# Substitutions in a nanobody against ribosomal protein uL16

The starting design was a 119-residue nanobody, modeled with CDR2, CDR3 and part of its framework against large ribosomal subunit protein uL16 from Rhodopseudomonas palustris. Every structure and outcome here was a computed prediction, not a lab measurement.

Target: MMQPKRTKFRKAHKGRIHGVASSGATLAFGQFGLKAMEPERITARQIEAARRALTRHMKRAGRVWIRVFPDLPVSKKPAEVRMGSGKGSPELWVARVKPGRVMFEIDGVNQQIAREALTLAAAKLPIKTRFVARIAE

Starting binder: QVQLQESGGGLVQAGGSLRLSCAASGSISSIKSMGWYRQAPGKEREFVAAILPGVTLTYRDSVKGRFTISRDNAKNTVYLQMNSLKPEDTAVYYCAASKEIFLPQLAYWGQGTQVTVSS

Co-folded model of the target and the binder:
């Protein structure tokens, strides 16, 4: 007698992020920023790659703020895949972002450098983004 | 290999201020980031603020504008200035330091310091 296997299929979590950002949708710290235009779970590694690209281009000039924090652990392969003495659980950490969420902010550089730096950062992220700037007077 | 010593917690009235300190000692050259977490009774430990390489700062949205994280490199000490405190800020605050850019990966933890905000 065969019984149907109950399968828990993990759908793309991107489709479970609804709505637009109501918090963190405007610049809070810097003069320029990078805004998410799509919903996504962005990994800690992607955020770090973006930070490195941004910081390298700015050559440590100015200040940087990260407005998203990868505090949501996502399960990785079962423990039996980790043979031997591996400690420190291989969990993947993500930040959930909604369209409109400001992810990075910077100041202390001119707008041309800021746009270039944030473009390099955006290339490390899996979503469409938008450069934002405070309204200059 | 890394020891973290928190101080500065206590009881304060709503609207008041506290400054938490976390002194790091030991093998601190391998530490890339330091920051603060908090845990209220019956709740999961949650991120509050961190300092990353290149003086990159990160704050939990609920504390932005009220909390300020800073670092004194000469003393290897990280501070959390907490202003406009609310009863919902009541928690044990933990200092964390990591060999990774983002806490909580490979983090060392302090013992925690209690912050209680009364109405």
């Amino acid at each position: 007698m065969m019984q149907p296997k109950r399968t828990k299929f993990r759908k793309a979590h991107k489709g479970r992020i609804h709505g637009v950002a109501s918090s963190g949708a405007t610049l809070a710290f810097g003069q320029f920023g990078l805004k998410a235009m799509e919903p996504e779970r962005i990994t800690a590694r992607q955020i770090e790659a973006a930070r490195r690209a941004l910081t390298r281009h700015m050559k440590r000039a100015g200040r940087v703020w990260i407005r998203v924090f990868p505090d949501l652990p996502v399960s990785k392969k079962p423990a039996e895949v980790r043979m031997g003495s591996g400690k420190g659980s291989p969990e993947l950490w993500v930040a959930r972002v909604k369209p409109g969420r400001v992810m990075f902010e910077i100041d202390g550089v001119n707008q041309q450098i800021a746009r270039e730096a944030l473009t390099l950062a955006a290339a490390k992220l899996p979503i469409k983004t938008r450069f934002v700037a405070r309204i200059a007077e | 290999q890394v020891q973290l010593q928190e101080s500065g917690g206590g009881l304060v009235q709503a609207g008041g201020s506290l400054r938490l300190s976390c002194a790091a000692s030991g093998s601190i050259s391998s530490i890339k980031s330091m920051g603060w977490y908090r845990q209220a009774p019956g709740k999961e430990r949650e991120f509050v603020a961190a300092i990353l390489p290149g003086v990159t700062l990160t704050y939990r949205d609920s504390v932005k504008g009220r909390f300020t994280i800073s670092r004194d490199n000469a003393k290897n000490t990280v501070y959390l200035q907490m202003n406009s405190l609310k009863p919902e800020d009541t928690a044990v605050y933990y200092c964390a330091a990591s060999k990774e850019i983002f806490l909580p990966q490979l983090a060392y933890w302090g013992q925690g310091t209690q912050v209680t905000v009364s109405s």

Numbering is sequential along each chain, not an antibody scheme. In CDR2, Leu57 made backbone-to-backbone hydrogen bonds with target strand residues Val64 and Ile66, while Pro53 and Thr56 reached the target's helical Arg51. In CDR3, Phe102 lay against that helix and target Phe69, with Pro104 and Gln105 on target Trp93. Framework Asp61 formed a salt bridge with target Arg101.

Each mutant was built on and compared with the baseline, the best design so far.

## Ser29Asp, Thr56Ser and Leu57Thr

The modeled complex suggested that these substitutions probably loosened binding, so the baseline stayed. Binder Ser56 kept target Arg51 and Val64 but lost Ile66, plausibly for want of threonine's methyl group. Thr57 preserved the backbone pairing, and binder position 29 had no steady contact either way. CDR2 gained packing elsewhere, while CDR3 lost some.

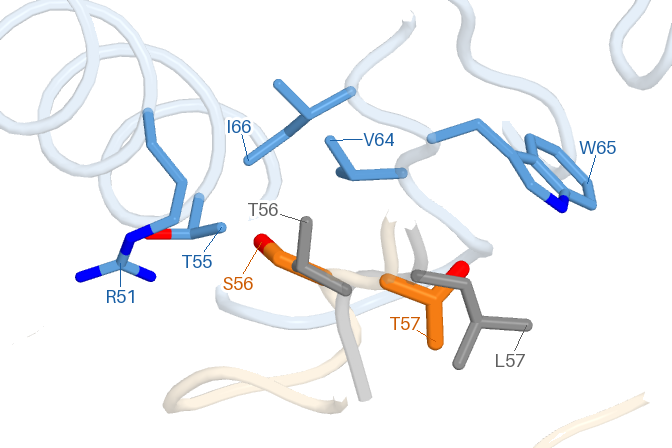
Thr56Ser and Leu57Thr near target Arg51, Val64 and Ile66, with old side chains gray, new ones orange and target residues blue. Here and below, any dashes link polar atoms that lie close in one sampled model; the text goes by what most predictions agree on, which may be fewer bonds.

## Thr56Asp, Leu57Tyr and Gln105Phe

Modeling suggested that this mutant lost much of its affinity, and it was dropped. It could not be placed reliably, so its contacts were unknown. Binder Thr56 had rested on target Val64 and Ile66, a nonpolar patch where burying a carboxylate may have been costly.

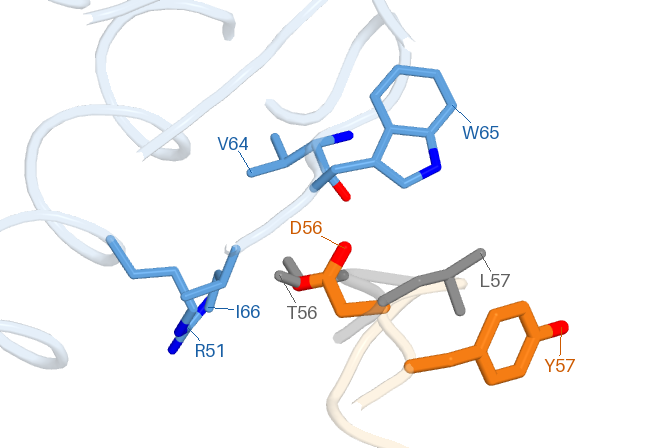
Thr56Asp and Leu57Tyr with target Arg51, Val64, Trp65 and Ile66.

## Thr58Ala and Gln105Lys

This pair yielded a binder predicted to be tighter, which became the baseline. Binder Ala58 still touched target Phe69, now without a hydroxyl beside the ring. Lys105 gave up glutamine's contact with target Trp93 and only grazed Glu91. The pose also shifted, and the contacts did not clearly explain the gain.

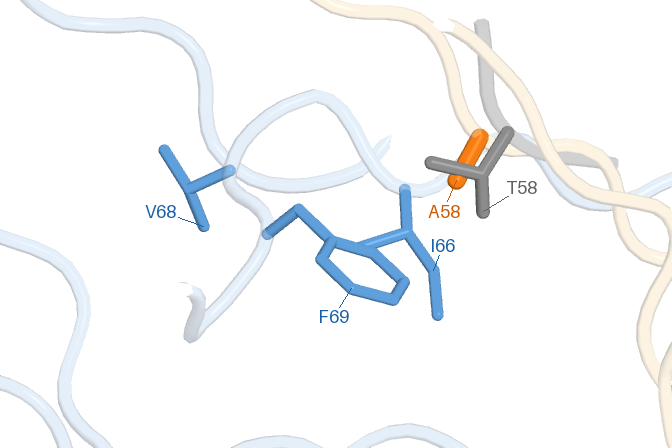
Thr58Ala with target Ile66, Val68 and Phe69.

## Gly54Asp, Leu103Pro and Lys105Ile

The predicted binding outlook was strongly positive, and all three were carried forward. Binder Gly54 had only brushed target Arg60, whereas Asp54 formed a salt bridge with target Arg51 and packed against Thr55. Binder position 103 switched from target Trp93 to Phe69, and Ile105 settled on Trp93. Charge pairing and nonpolar cover for the rings could both have helped.

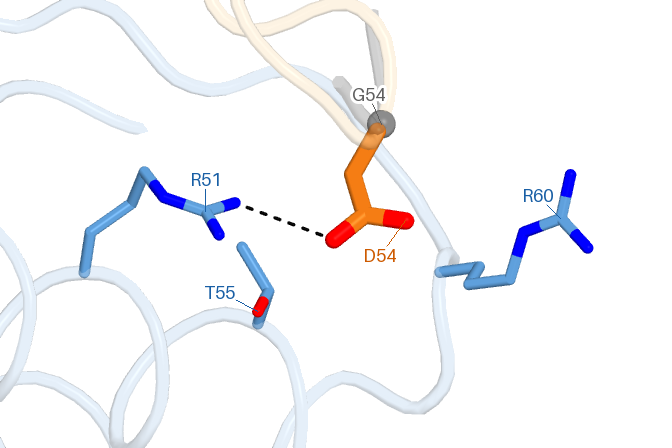
Gly54Asp with target Arg51, Thr55 and Arg60.

## Asp54Gly, Thr56Val and Ile105Lys

The modeled complex pointed to much looser binding, leaving the baseline unchanged. Binder Gly54 lost the bridge to target Arg51, and Lys105 hardly reached target Trp93. Val56 kept threonine's partners, making the two reversions the likelier causes.

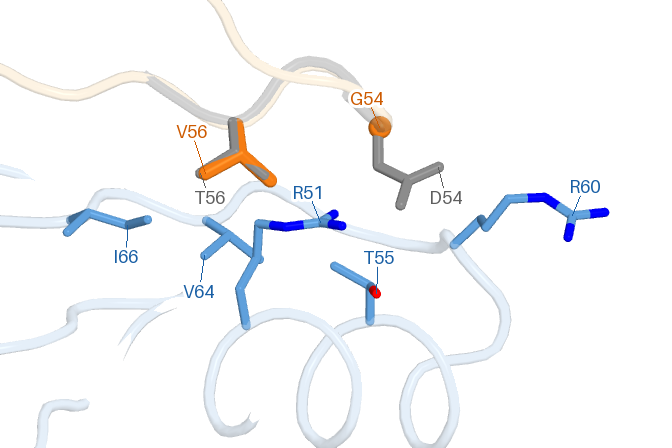
Thr56Val and Asp54Gly with target Arg51, Arg60, Val64 and Ile66.

## Ala58Thr, Lys99Arg and Ile105Gln

Modeled affinity fell sharply with these substitutions, and none was kept. Binder Thr58 retained its packing and added a hydrogen bond to the backbone of target Ile66. Gln105 still met target Trp93, and binder position 99 remained without a steady partner. The contacts did not explain the loss, though polar groups on nonpolar surfaces may have carried a desolvation cost.

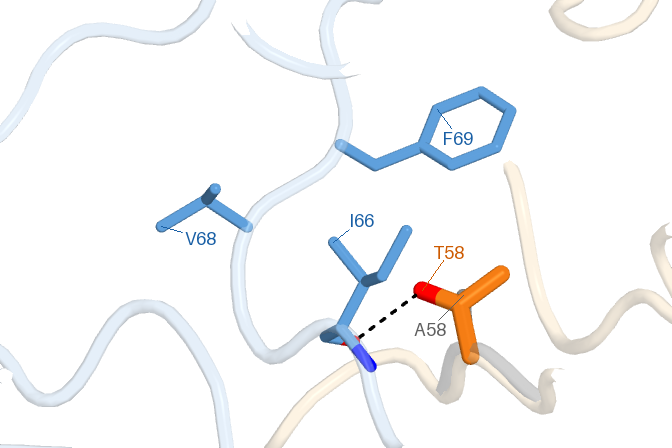
Ala58Thr with target Ile66, Val68 and Phe69.

## Thr56Val, Ala58Val and Glu100Gly

Together these gave a tighter predicted binder and a new baseline. Binder Val56 kept target Arg51, Val64 and Ile66, and Val58 kept target Ile66 and Phe69. Binder Leu52 gained packing against Arg51. The valines may have suited this nonpolar strand better, but Glu100Gly, despite having no steady contact, could have acted through charge or loop flexibility.

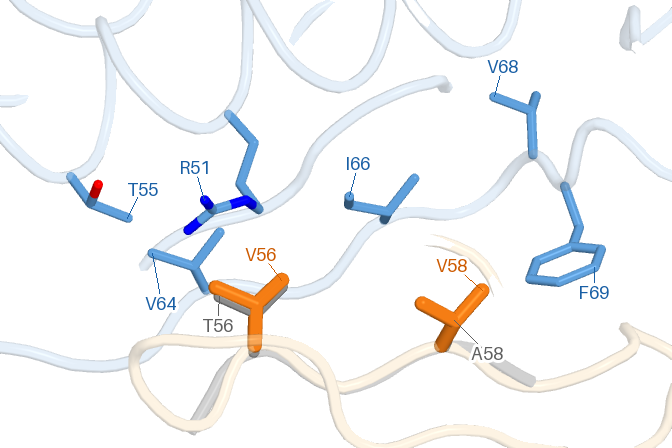
Thr56Val and Ala58Val with target Arg51, Val64, Ile66 and Phe69.

## Asp54Glu, Tyr59Met and Pro103Leu

The computed binding outlook was strongly negative, so the baseline stood. Binder Asp54 had by now bridged both target Arg51 and Arg60, and Glu54 bridged neither. Met59 and Leu103 only skimmed target Phe29 and Phe69, respectively. The pose shifted, and new framework contacts with target Thr7, Phe9 and Arg10 apparently did not compensate.

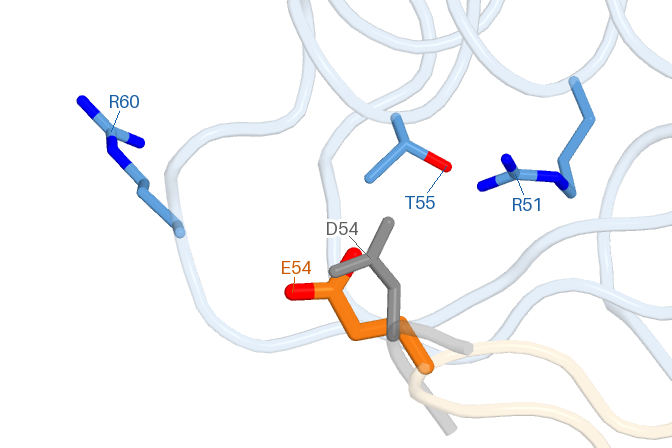
Asp54Glu with target Arg51, Thr55 and Arg60.

## Val56Phe, Val58Met and Ile105Tyr

The model suggested far looser binding, and the mutant was discarded. No dependable pose emerged. The binder's valines had sat against target Ile66, flanking the backbone pairing, so larger residues may have pushed the strands apart. Replacing the isoleucine on target Trp93 could also have hurt.

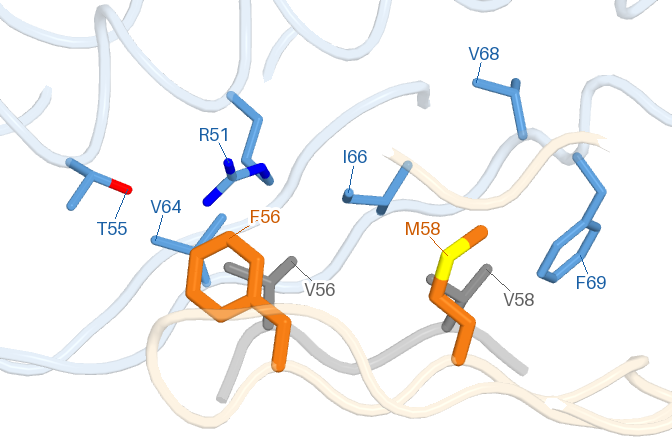
Val56Phe and Val58Met with target Arg51, Val64, Ile66 and Phe69.

## Asp54Gly and Val58Thr

Modeling indicated a large affinity loss, and neither substitution was retained. Binder Gly54 lost the bridges to target Arg51 and Arg60. In a shifted pose, Thr58 traded packing against target Ile66 and Phe69 for hydrogen bonds to the backbone of Ile66 and Arg67, seemingly a poor exchange.

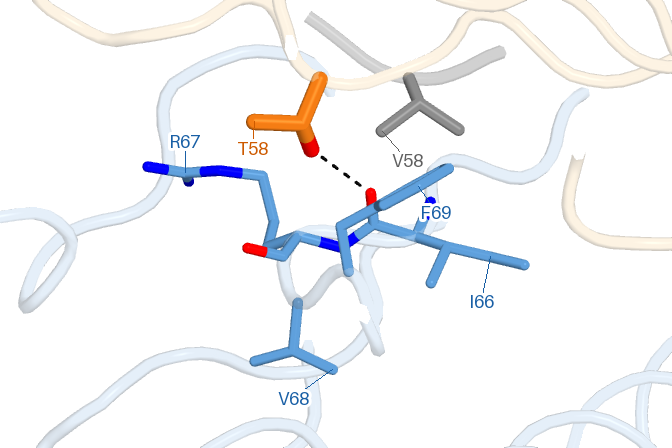
Val58Thr with target Ile66, Arg67, Val68 and Phe69.

## Pro53Tyr, Asp54Gln and Val56Trp

These substitutions yielded a far weaker predicted binder, which was set aside. All three original residues had touched target Arg51, but the mutant's placement was too uncertain to assign contacts. Lost charge and added bulk were both plausible causes.

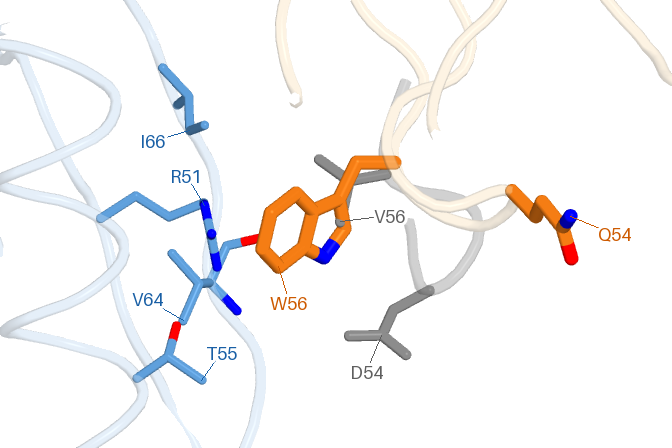
Val56Trp and Asp54Gln, with the old binder laid onto the new pose, near target Arg51, Thr55, Val64 and Ile66.

## Asp54Glu, Pro104Tyr and Leu106Ser

The predicted outlook for binding was much worse, and the baseline held. Binder Glu54 kept the arginine bridges this time, Tyr104 added target Pro70 to Phe69 and Trp93, and position 106 had no steady contact before or after. Binder Leu52 and Pro53 stopped packing against target Arg51, perhaps displaced by the longer acid, but the contacts did not account for so large a drop.

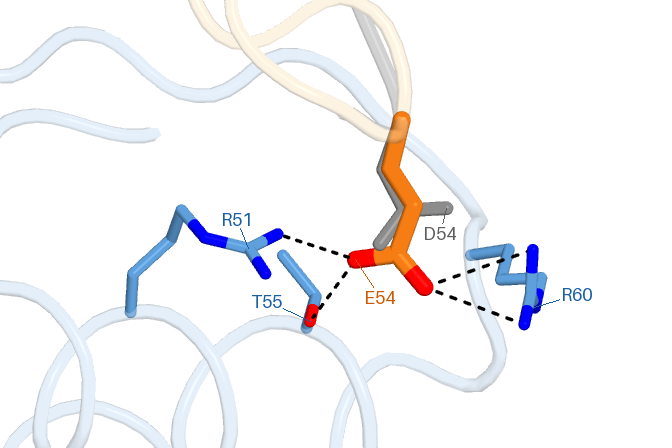
Asp54Glu beside target Arg51, Thr55 and Arg60.

## Pro53Asp, Ile101Lys and Ile105Leu

The modeled complex suggested greatly weakened binding, so these were not adopted. Binder Asp53 bridged to target Arg51 while Asp54 lost that bridge, as though the acids competed. Lys101 lost isoleucine's contact with target Glu48 despite their opposite charges, and Leu105 no longer held target Trp93.

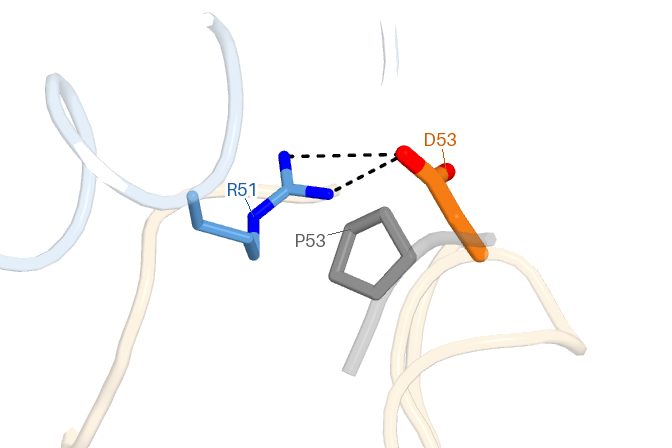
Pro53Asp with target Arg51.

## Asp54Gly, Val56Ser and Leu57Thr

Modeling suggested a steep loss of affinity, and the baseline remained. Without a trustworthy pose, the cause could only be inferred. The binder had lost its acid for target Arg51 and Arg60, along with nonpolar side chains that had covered target Val64, Trp65 and Ile66.

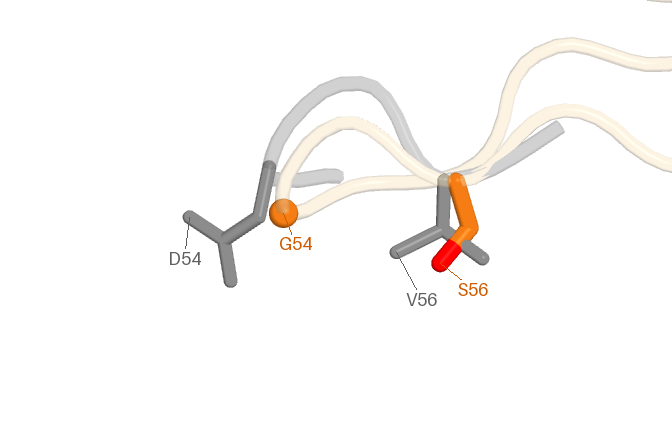
Asp54Gly and Val56Ser, with the old binder laid onto the new pose and no target residue close enough to draw.

## The overall best design

The best design came from the Thr56Val, Ala58Val and Glu100Gly mutant. Relative to the start, it carried Gly54Asp, Thr56Val, Thr58Val, Glu100Gly, Leu103Pro and Gln105Ile. It was predicted to bind far better, with a confidently modeled interface.

Final binder: QVQLQESGGGLVQAGGSLRLSCAASGSISSIKSMGWYRQAPGKEREFVAAILPDVVLVYRDSVKGRFTISRDNAKNTVYLQMNSLKPEDTAVYYCAASKGIFPPILAYWGQGTQVTVSS

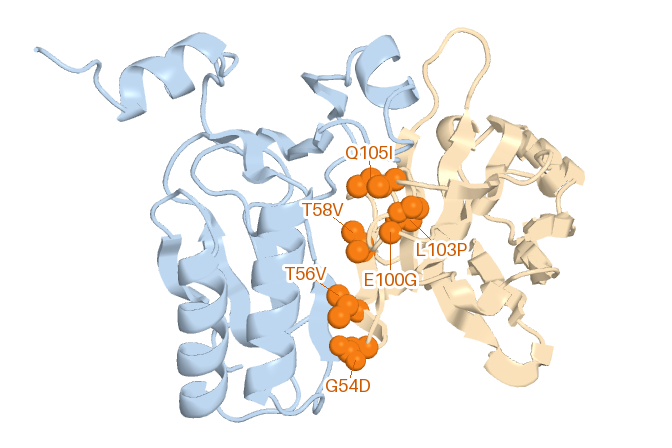
The final complex, with the target pale blue, the binder pale orange and side chains that differ from the start as orange spheres.

## What this target wants from a binder

The predictions favored CDR2 pairing its backbone with target Val64 and Ile66 through Leu57, flanked by compact nonpolar residues, with valine at both 56 and 58 in the best design. They also favored binder Asp54 facing target Arg51 and Arg60, supported by Leu52 and Pro53. Every mutant that replaced Asp54, even with glutamate, fared far worse.

In CDR3, the favored surface was nonpolar: Phe102 against the target's helix and Phe69, prolines at 103 and 104 on Phe69, and Ile105 on target Trp93. Binder Phe47, Tyr59 and Asp61 completed the interface at target Phe69, Phe29 and the Arg67/Arg101 pair, respectively.

The predictions disfavored mutants with bulky residues at binder 56 or 58, serine or aspartate at 56, threonine at 58, or a second acid at 53. Extra hydrogen bonds were no guarantee of improvement. Because substitutions always came in groups, each of these single-position preferences remained an inference.